# Editing a nanobody against a PadR family regulator

An arginine on a β-strand stood out at this site, offering both a positive charge and a long side chain to lie against. It belonged to the target, a PadR family transcriptional regulator from Planctomycetota.

Target sequence, possibly a single domain: MPPRMADKLERDLSVGTAWLVVLAVIAGADEAIHGYEIARRLADDAPEGLSFKQGTLYPMLRAMEADGLIRSSLVPSTEGPARKCFVLTPDGRRVLSAWTDTWRRTSRWVNRIVGGLDAGR

Starting nanobody: QVQLQESGGGLVQAGGSLRLSCAVSGSTVSGYYVDWYRQAPGKQRELVASLNNDGHTNYADSVKGRFTITRDNAKNTVYLQMNSLKPEDTAVYYCHAWRPPGAGSDEIYEYWGQGTQVTVSS

The two are predicted to dock like this:
């Protein structure tokens, strides 16, 4: 089932990079960022098949806050329940830097290996 | 530069109260997120209470309803009121002040106090 096997790598990469890309989106915001805006920016420019499901974002944000990587505030809303906004903590910045370095090293290694296979492509 | 000085720790009997102070110098406290952490011997430092720069507060489950974090901008000081103290609250308490990094910045603006000992006897 070739199409099913192709989807496997995309799913595994999406899971394995989820926290990294979420931290990076939060770090790129000028101020505290709403969860819906995080979801929107993750969807922007996402490669086909590497999209992140909306329904898993808020549980992930809760876990990241429990680990001390982000901090939330409740922002009042005139049209419903208060909405959560997020910033990076100092620990979140340090983790983002370390994981960015890990990703850079890993991607260089993978590219070197696979580039030997398809240099003429 | 920015410095934090905790005070108000000490020995207290179970059921008692203490108020910790975190005096900030070198900047105004109103621009910072301010947290209280504690560390018992042999344990990792844990977040106890947080005060966001917009006034929102949050507490560890183990202290909810007993501890209250407040800020006095005129005195440039953050407080942790600790009521109904238990022996398991025994720890060194640290004040932590920080700002979120700006967009695209890799700078980290955070400061720690030296800690103040709280000992709750049974």
């Amino acid at each position: 089932m070739p199409p099913r096997m192709a989807d496997k790598l995309e799913r595994d990469l999406s899971v394995g990079t989820a926290w990294l890309v979420v931290l990076a989106v939060i770090a790129g915001a000028d101020e505290a960022i709403h969860g819906y805006e995080i979801a929107r920016r993750l969807a922007d420019d996402a490669p086909e098949g590497l999209s992140f499901k909306q329904g898993t974002l808020y549980p992930m944000l809760r876990a990241m806050e429990a680990d001390g990587l982000i901090r939330s505030s409740l922002v009042p809303s005139t049209e419903g329940p208060a909405r959560k906004c997020f910033v990076l903590t100092p620990d979140g910045r340090r983790v983002l830097s370390a994981w960015t370095d890990t990703w850079r090293r890993t991607s260089r290694w993978v590219n070197r290996i696979v580039g030997g296979l398809d240099a003429g492509r | 530069q920015v410095q934090l000085q905790e005070s108000g720790g000490g020995l207290v009997q179970a059921g008692g109260s203490l108020r910790l102070s975190c005096a900030v110098s070198g900047s105004t406290v109103s621009g910072y997120y301010v947290d209280w952490y504690r560390q018992a011997p042999g344990k990792q430092r844990e977040l106890v209470a947080s005060l966001n720069n917009d006034g929102h507060t949050n507490y560890a489950d183990s202290v909810k309803g007993r501890f209250t974090i407040t800020r006095d901008n005129a005195k440039n000081t953050v407080y942790l009121q600790m009521n109904s103290l238990k022996p398991e609250d025994t720890a060194v308490y640290y004040c932590h002040a920080w700002r979120p990094p700006g967009a695209g910045s890799d700078e980290i603006y955070e400061y720690w106090g030296q800690g103040t000992q709280v000992t709750v006897s049974s």

Numbering is sequential along each chain, with no antibody scheme. All structures and effects came from computation, and none was measured.

That arginine, Arg71, formed a salt bridge with the binder's Asp35, while the binder's CDR3 loop reached across target Val87 to the helix bearing Pro90, Arg93 and Arg94. Each trial edited the binder and was compared with the template, the best design so far.

## 1. N52T + G102F

Asn52 in CDR2 hydrogen-bonded to target Arg71, Ser72 and Ser73, while Gly102 in CDR3 only grazed Ala27 and Arg93. The pair was computed to be favorable and became the template. Thr52 merely brushed Ser73, but Phe102 lay against target Ala29, Asp30, Glu31 and Val87, and binder His56 reached Pro76. The added ring plausibly outweighed the lost bonds, though neither edit was tested alone.

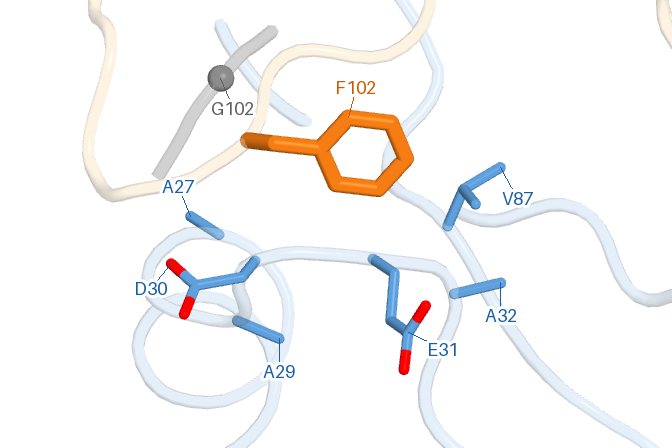
G102F near Ala29, Asp30, Glu31 and Val87, with the old side chain gray, the new one orange and target residues blue. Here and below, any dashes link polar atoms that lie close in one sampled model; the text follows the consensus of the predictions, so the two can differ.

## 2. D35L + A103V

Asp35 in CDR1 paired with target Arg71, and Ala103 in CDR3 made backbone hydrogen bonds to Ala27 and Ala29. The result was computed to be strongly unfavorable. No reliable binding mode emerged. Leucine cannot form the salt bridge, and branched valine may have strained the loop.

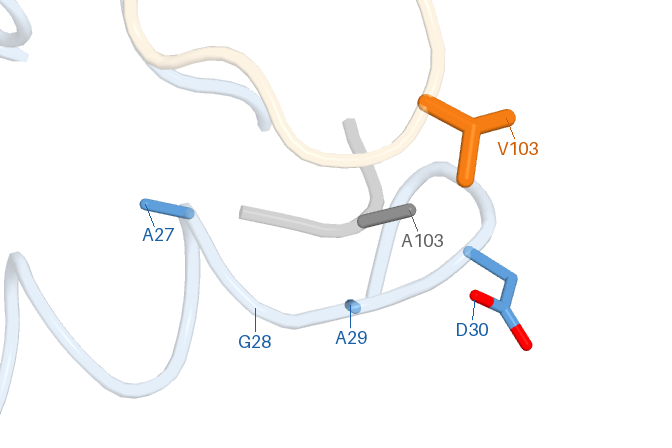
A103V laid onto the template's pose, near target residues Ala27 to Asp30.

## 3. P101M + G104Y

In CDR3, Pro101 rested on target Leu88 and Arg93, and Gly104 bonded to Ala27 backbone to backbone. These edits were computed to be unfavorable. Yet Met101 kept both partners, Tyr104 added contacts with Ala24 and Gly28, and binder Asp106 gained a salt bridge to Arg93. The contacts did not explain the loss; proline and glycine may have supported the loop's shape.

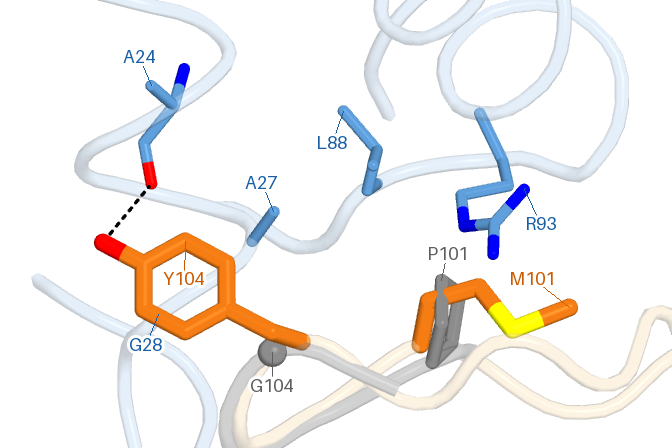
P101M + G104Y beside target Ala24, Ala27, Gly28, Leu88 and Arg93.

## 4. H56Q + A103G

His56 in CDR2 leaned on target Pro76, and Ala103 bonded to the backbone of Ala27 and Ala29. Replacing both was computed to be highly unfavorable. The binder could not be placed with confidence. Glutamine lacks a ring to set against proline, and glycine may have loosened CDR3.

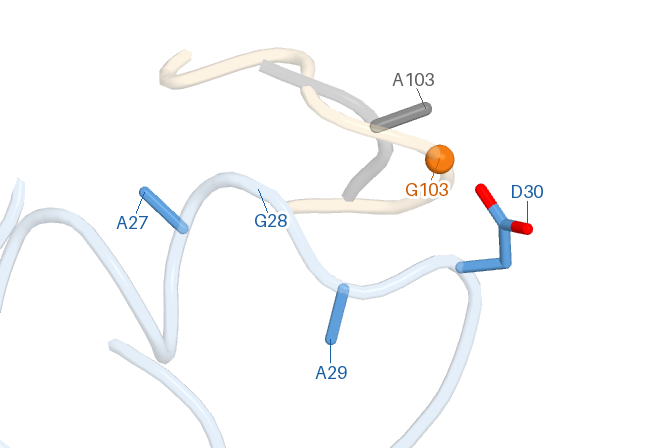
A103G superimposed on the template's pose, near target residues Ala27 to Asp30.

## 5. H56S + F102G

His56 touched target Pro76, while Phe102 covered Val87 and the Ala29–Glu31 loop. Shrinking them was computed to be very unfavorable. Ser56 only skimmed Ser73 and Leu74, Gly102 had no lasting contact, and binder Ala103 lost both backbone bonds. The rings had probably helped seat their loops.

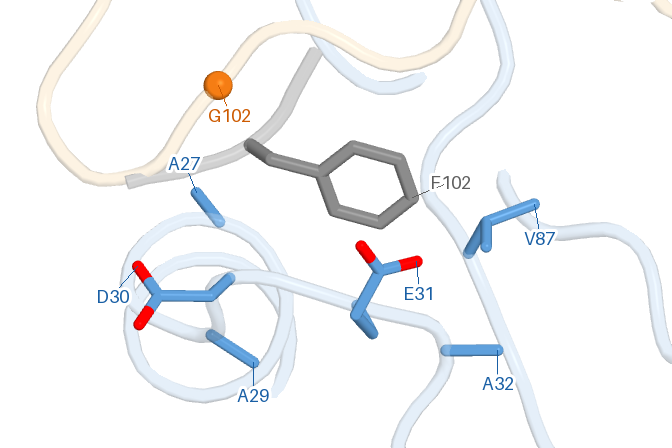
F102G beside target Ala29, Asp30, Glu31 and Val87.

## 6. F102G + G104D

Phe102 spanned the target's loop and Val87, and Gly104 bonded to Ala27. The combination was computed to be strongly unfavorable. It yielded no dependable complex. Besides the missing ring, a new negative charge near target Asp30 and Glu31 may have hurt.

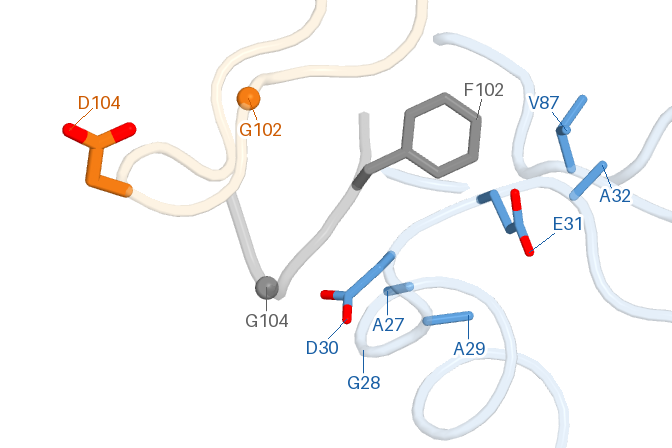
F102G + G104D laid onto the template's pose, near target residues Ala27 to Ala32 and Val87.

## 7. T52H + I108N

Thr52 brushed target Ser73, whereas Ile108 in CDR3 nestled against Pro90, Arg93 and Arg94. This trial was computed to be unfavorable by a wide margin. His52 reached Arg71 and the Ser72 backbone, but Asn108 held no stable contact, and two CDR3 backbone bonds disappeared. A polar amide probably suited the proline ring and arginine stems poorly.

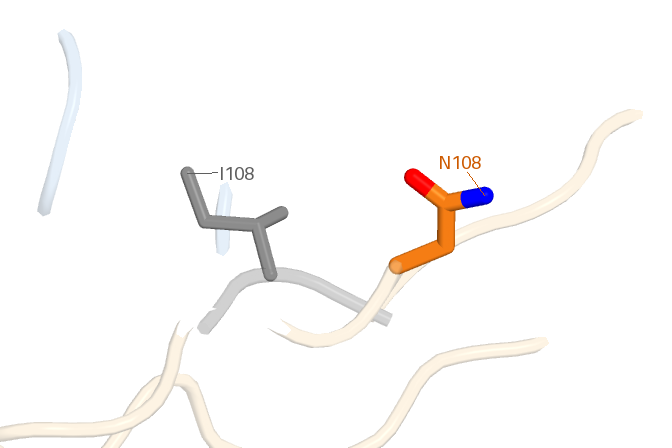
I108N, with the old binder laid onto the new pose and no target residue close enough to draw.

## 8. W98V + S105Y

In CDR3, Trp98 spread over target Arg71, Val87, Thr89 and Pro90, and the backbone of Ser105 bonded to Arg93. The edits were computed to be highly unfavorable. The binder's placement became uncertain. Valine was probably too small to cover that surface, although the tyrosine may have contributed.

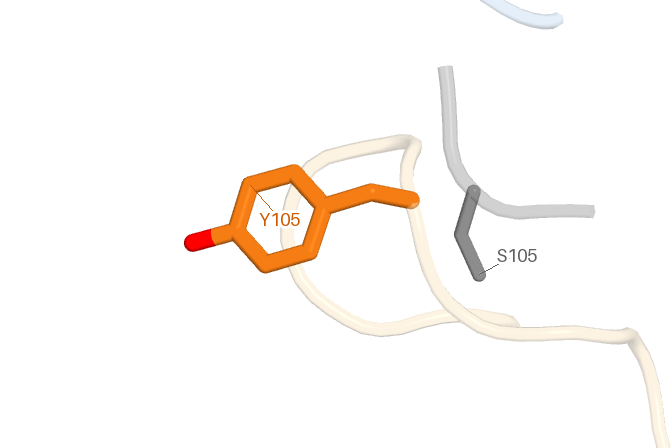
S105Y laid onto the template's pose, with no target residue close enough to draw.

## 9. F102Y + D106E

Phe102 sat against target Ala29 to Glu31 and Val87; Asp106 in CDR3 grazed Arg93. Both edits were chemically conservative, and together they were computed to be very unfavorable. The binder shifted, neither new residue kept a steady contact, and the contacts of His56 and Ala103 vanished. There may have been no room for tyrosine's hydroxyl.

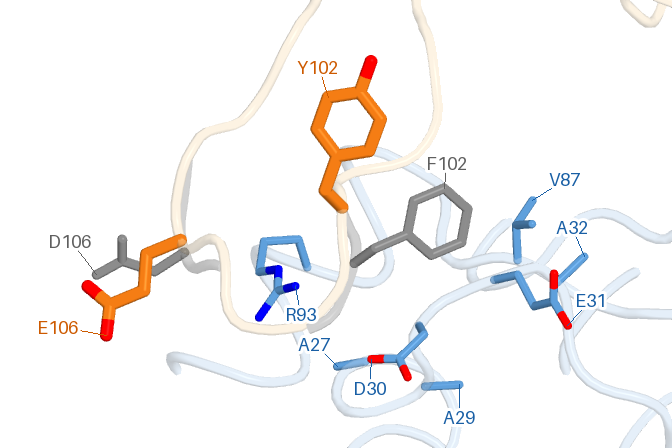
F102Y + D106E with target Ala29 to Glu31, Val87 and Arg93.

## 10. F102H + E110Y

Phe102 lay on the target's loop and Val87. Glu110 in CDR3 touched Pro90 and formed a salt bridge with Arg94, despite the like charge of nearby Asp91. The outcome was computed to be strongly unfavorable. No convincing binding mode remained. Tyrosine removed the charge pairing along with any repulsion, and histidine was perhaps too polar to replace phenylalanine.

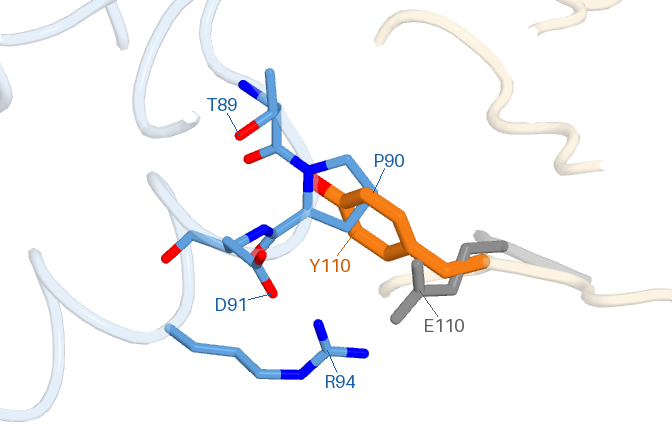
E110Y superimposed on the template's pose, near target Thr89, Pro90, Asp91 and Arg94.

## 11. A103T + D106W

Ala103 bonded to the backbone of target Ala27 and Ala29, while Asp106 lay just within reach of Arg93. This pair was computed to be unfavorable. Trp106 still only grazed Arg93, Thr103 brushed Asp30, and the backbone bonds from positions 103 and 104 were lost. Like valine, threonine branches next to the backbone, which may have distorted the loop.

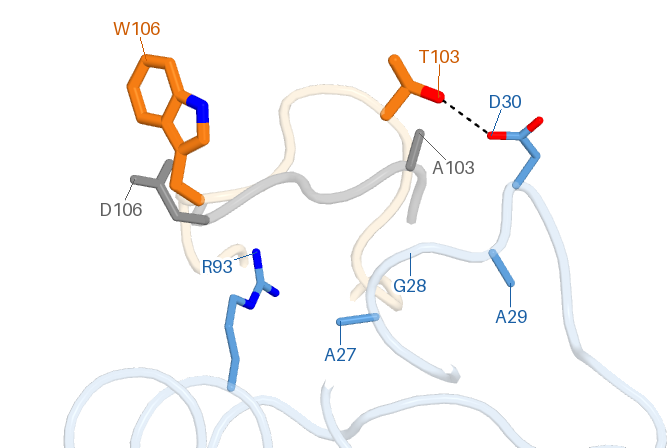
A103T + D106W near target Ala27 to Asp30 and Arg93.

## 12. F102Y + E110R

Phe102 covered target Val87 and Ala29 to Glu31, and Glu110 paired with Arg94. Changing them was computed to be heavily unfavorable. The complex could not be modelled reliably. Arginine would face Arg94 with a like charge, and tyrosine at 102 was again a possible cause.

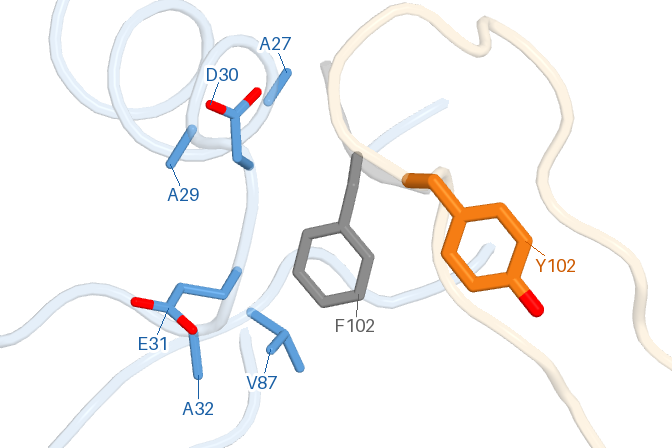
F102Y laid onto the template's pose, near target Ala29, Asp30, Glu31 and Val87.

## 13. F102K + S105R

Phe102 adjoined the target's acidic Asp30 and Glu31, and Ser105 bonded to Arg93 through its backbone. Adding two positive charges was computed to be unfavorable. Arg105 preserved the bond, but Lys102 found no steady partner. This patch seemed to prefer a nonpolar ring to a complementary charge.

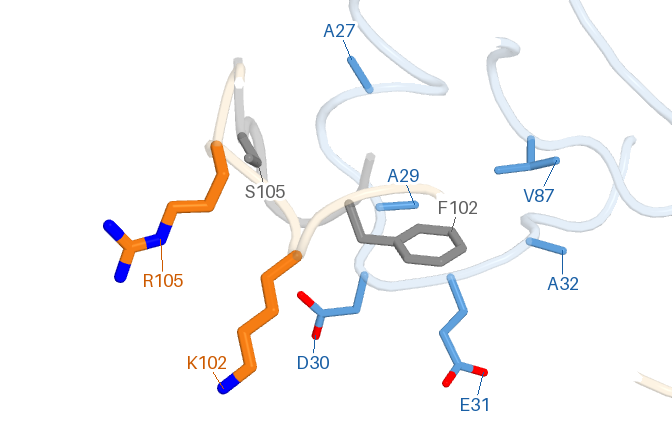
F102K + S105R with target Ala29, Asp30, Glu31 and Val87.

## 14. H56S + G104D

His56 rested on target Pro76, and Gly104 bonded to Ala27. The variant was computed to be very unfavorable. It had no trustworthy placement. Both edits had appeared in earlier large setbacks, but never alone, so either the lost ring or the added charge could have been responsible.

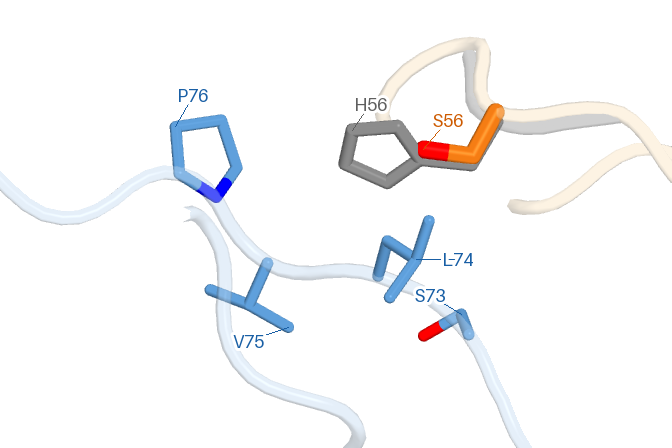
H56S laid onto the template's pose, near target residues Ser73 to Pro76.

## 15. Y33F + D106T

Tyr33 in CDR1 contacted target Val87, and Asp106 skimmed Arg93. These edits were computed to be unfavorable. Phe33 touched Arg71 as well as Val87, and Thr106 still skimmed Arg93, so the contacts offered no explanation. Losing a negative charge near Arg93 might have mattered.

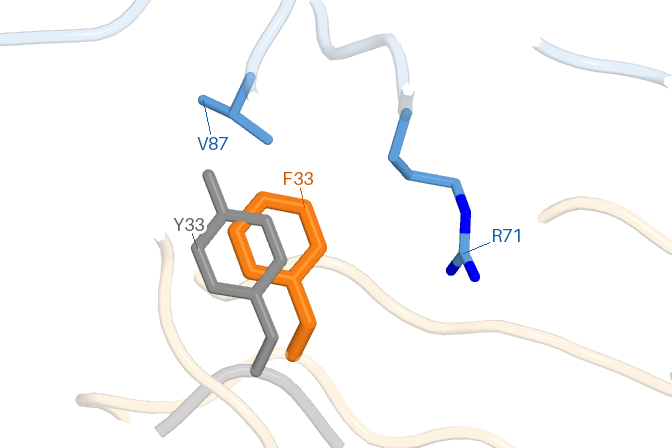
Y33F beside target Arg71 and Val87.

## 16. Y33W + A103N

Tyr33 lay on target Val87, and Ala103 bonded to the backbone of Ala27 and Ala29. The pair was computed to be favorable and became the template. Trp33 covered both Arg71 and Val87, Asn103 kept both bonds while touching Asp30, and binder framework residue Leu47 reached Arg71. The broader ring and a side chain unbranched beside the backbone may both have helped; their effects were not separated.

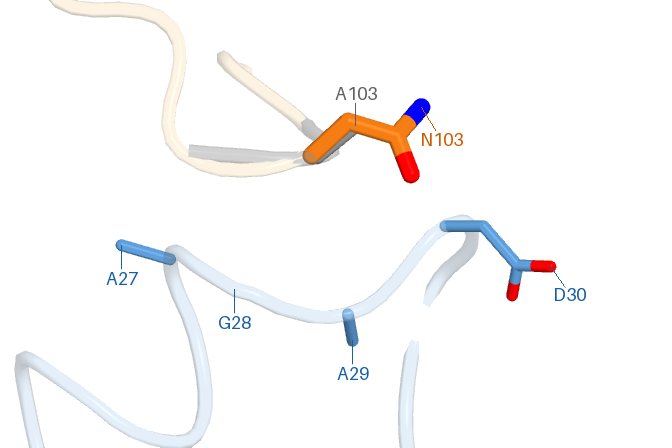
A103N near target Ala27, Gly28, Ala29 and Asp30.

## The best design and what the target wanted

The best design carried Y33W + N52T + G102F + A103N. It was computed to be favorable relative to the start, with a confidently predicted interface.

Final sequence: QVQLQESGGGLVQAGGSLRLSCAVSGSTVSGYWVDWYRQAPGKQRELVASLTNDGHTNYADSVKGRFTITRDNAKNTVYLQMNSLKPEDTAVYYCHAWRPPFNGSDEIYEYWGQGTQVTVSS

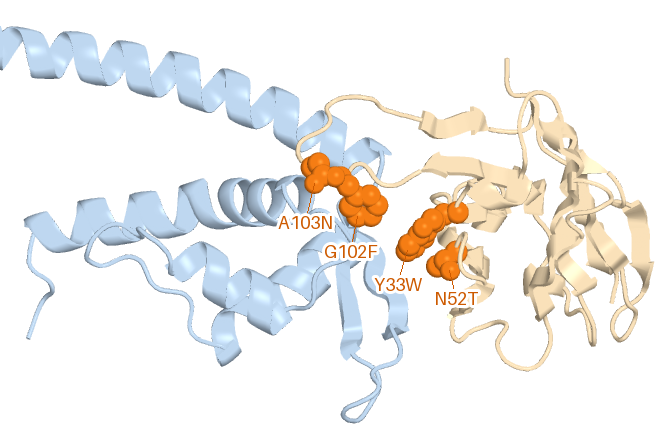
The whole final complex, with the target pale blue, the binder pale orange and side chains changed from the start as orange spheres.

Because edits came in pairs, preferences at single positions remained inferences. The predictions favored surrounding target Arg71 with an acid at binder position 35, broad aromatics at 33 and 98 that also covered Val87, and framework support from Leu47 and a Tyr37 hydrogen bond. They favored phenylalanine at 102 against the Ala29–Glu31 loop, histidine at 56 on Pro76, a hydrophobic side chain at 108 along Pro90, Arg93 and Arg94, and an acid at 110 facing Arg94.

Binder Pro101, Asn103, Gly104 and Ser105 suited a loop that bonded through its backbone to target Ala27, Ala29 and Arg93. The predictions argued against replacing Phe102, even with tyrosine, against valine, threonine or glycine at 103, against bulk or negative charge at 104, and against giving up either salt bridge.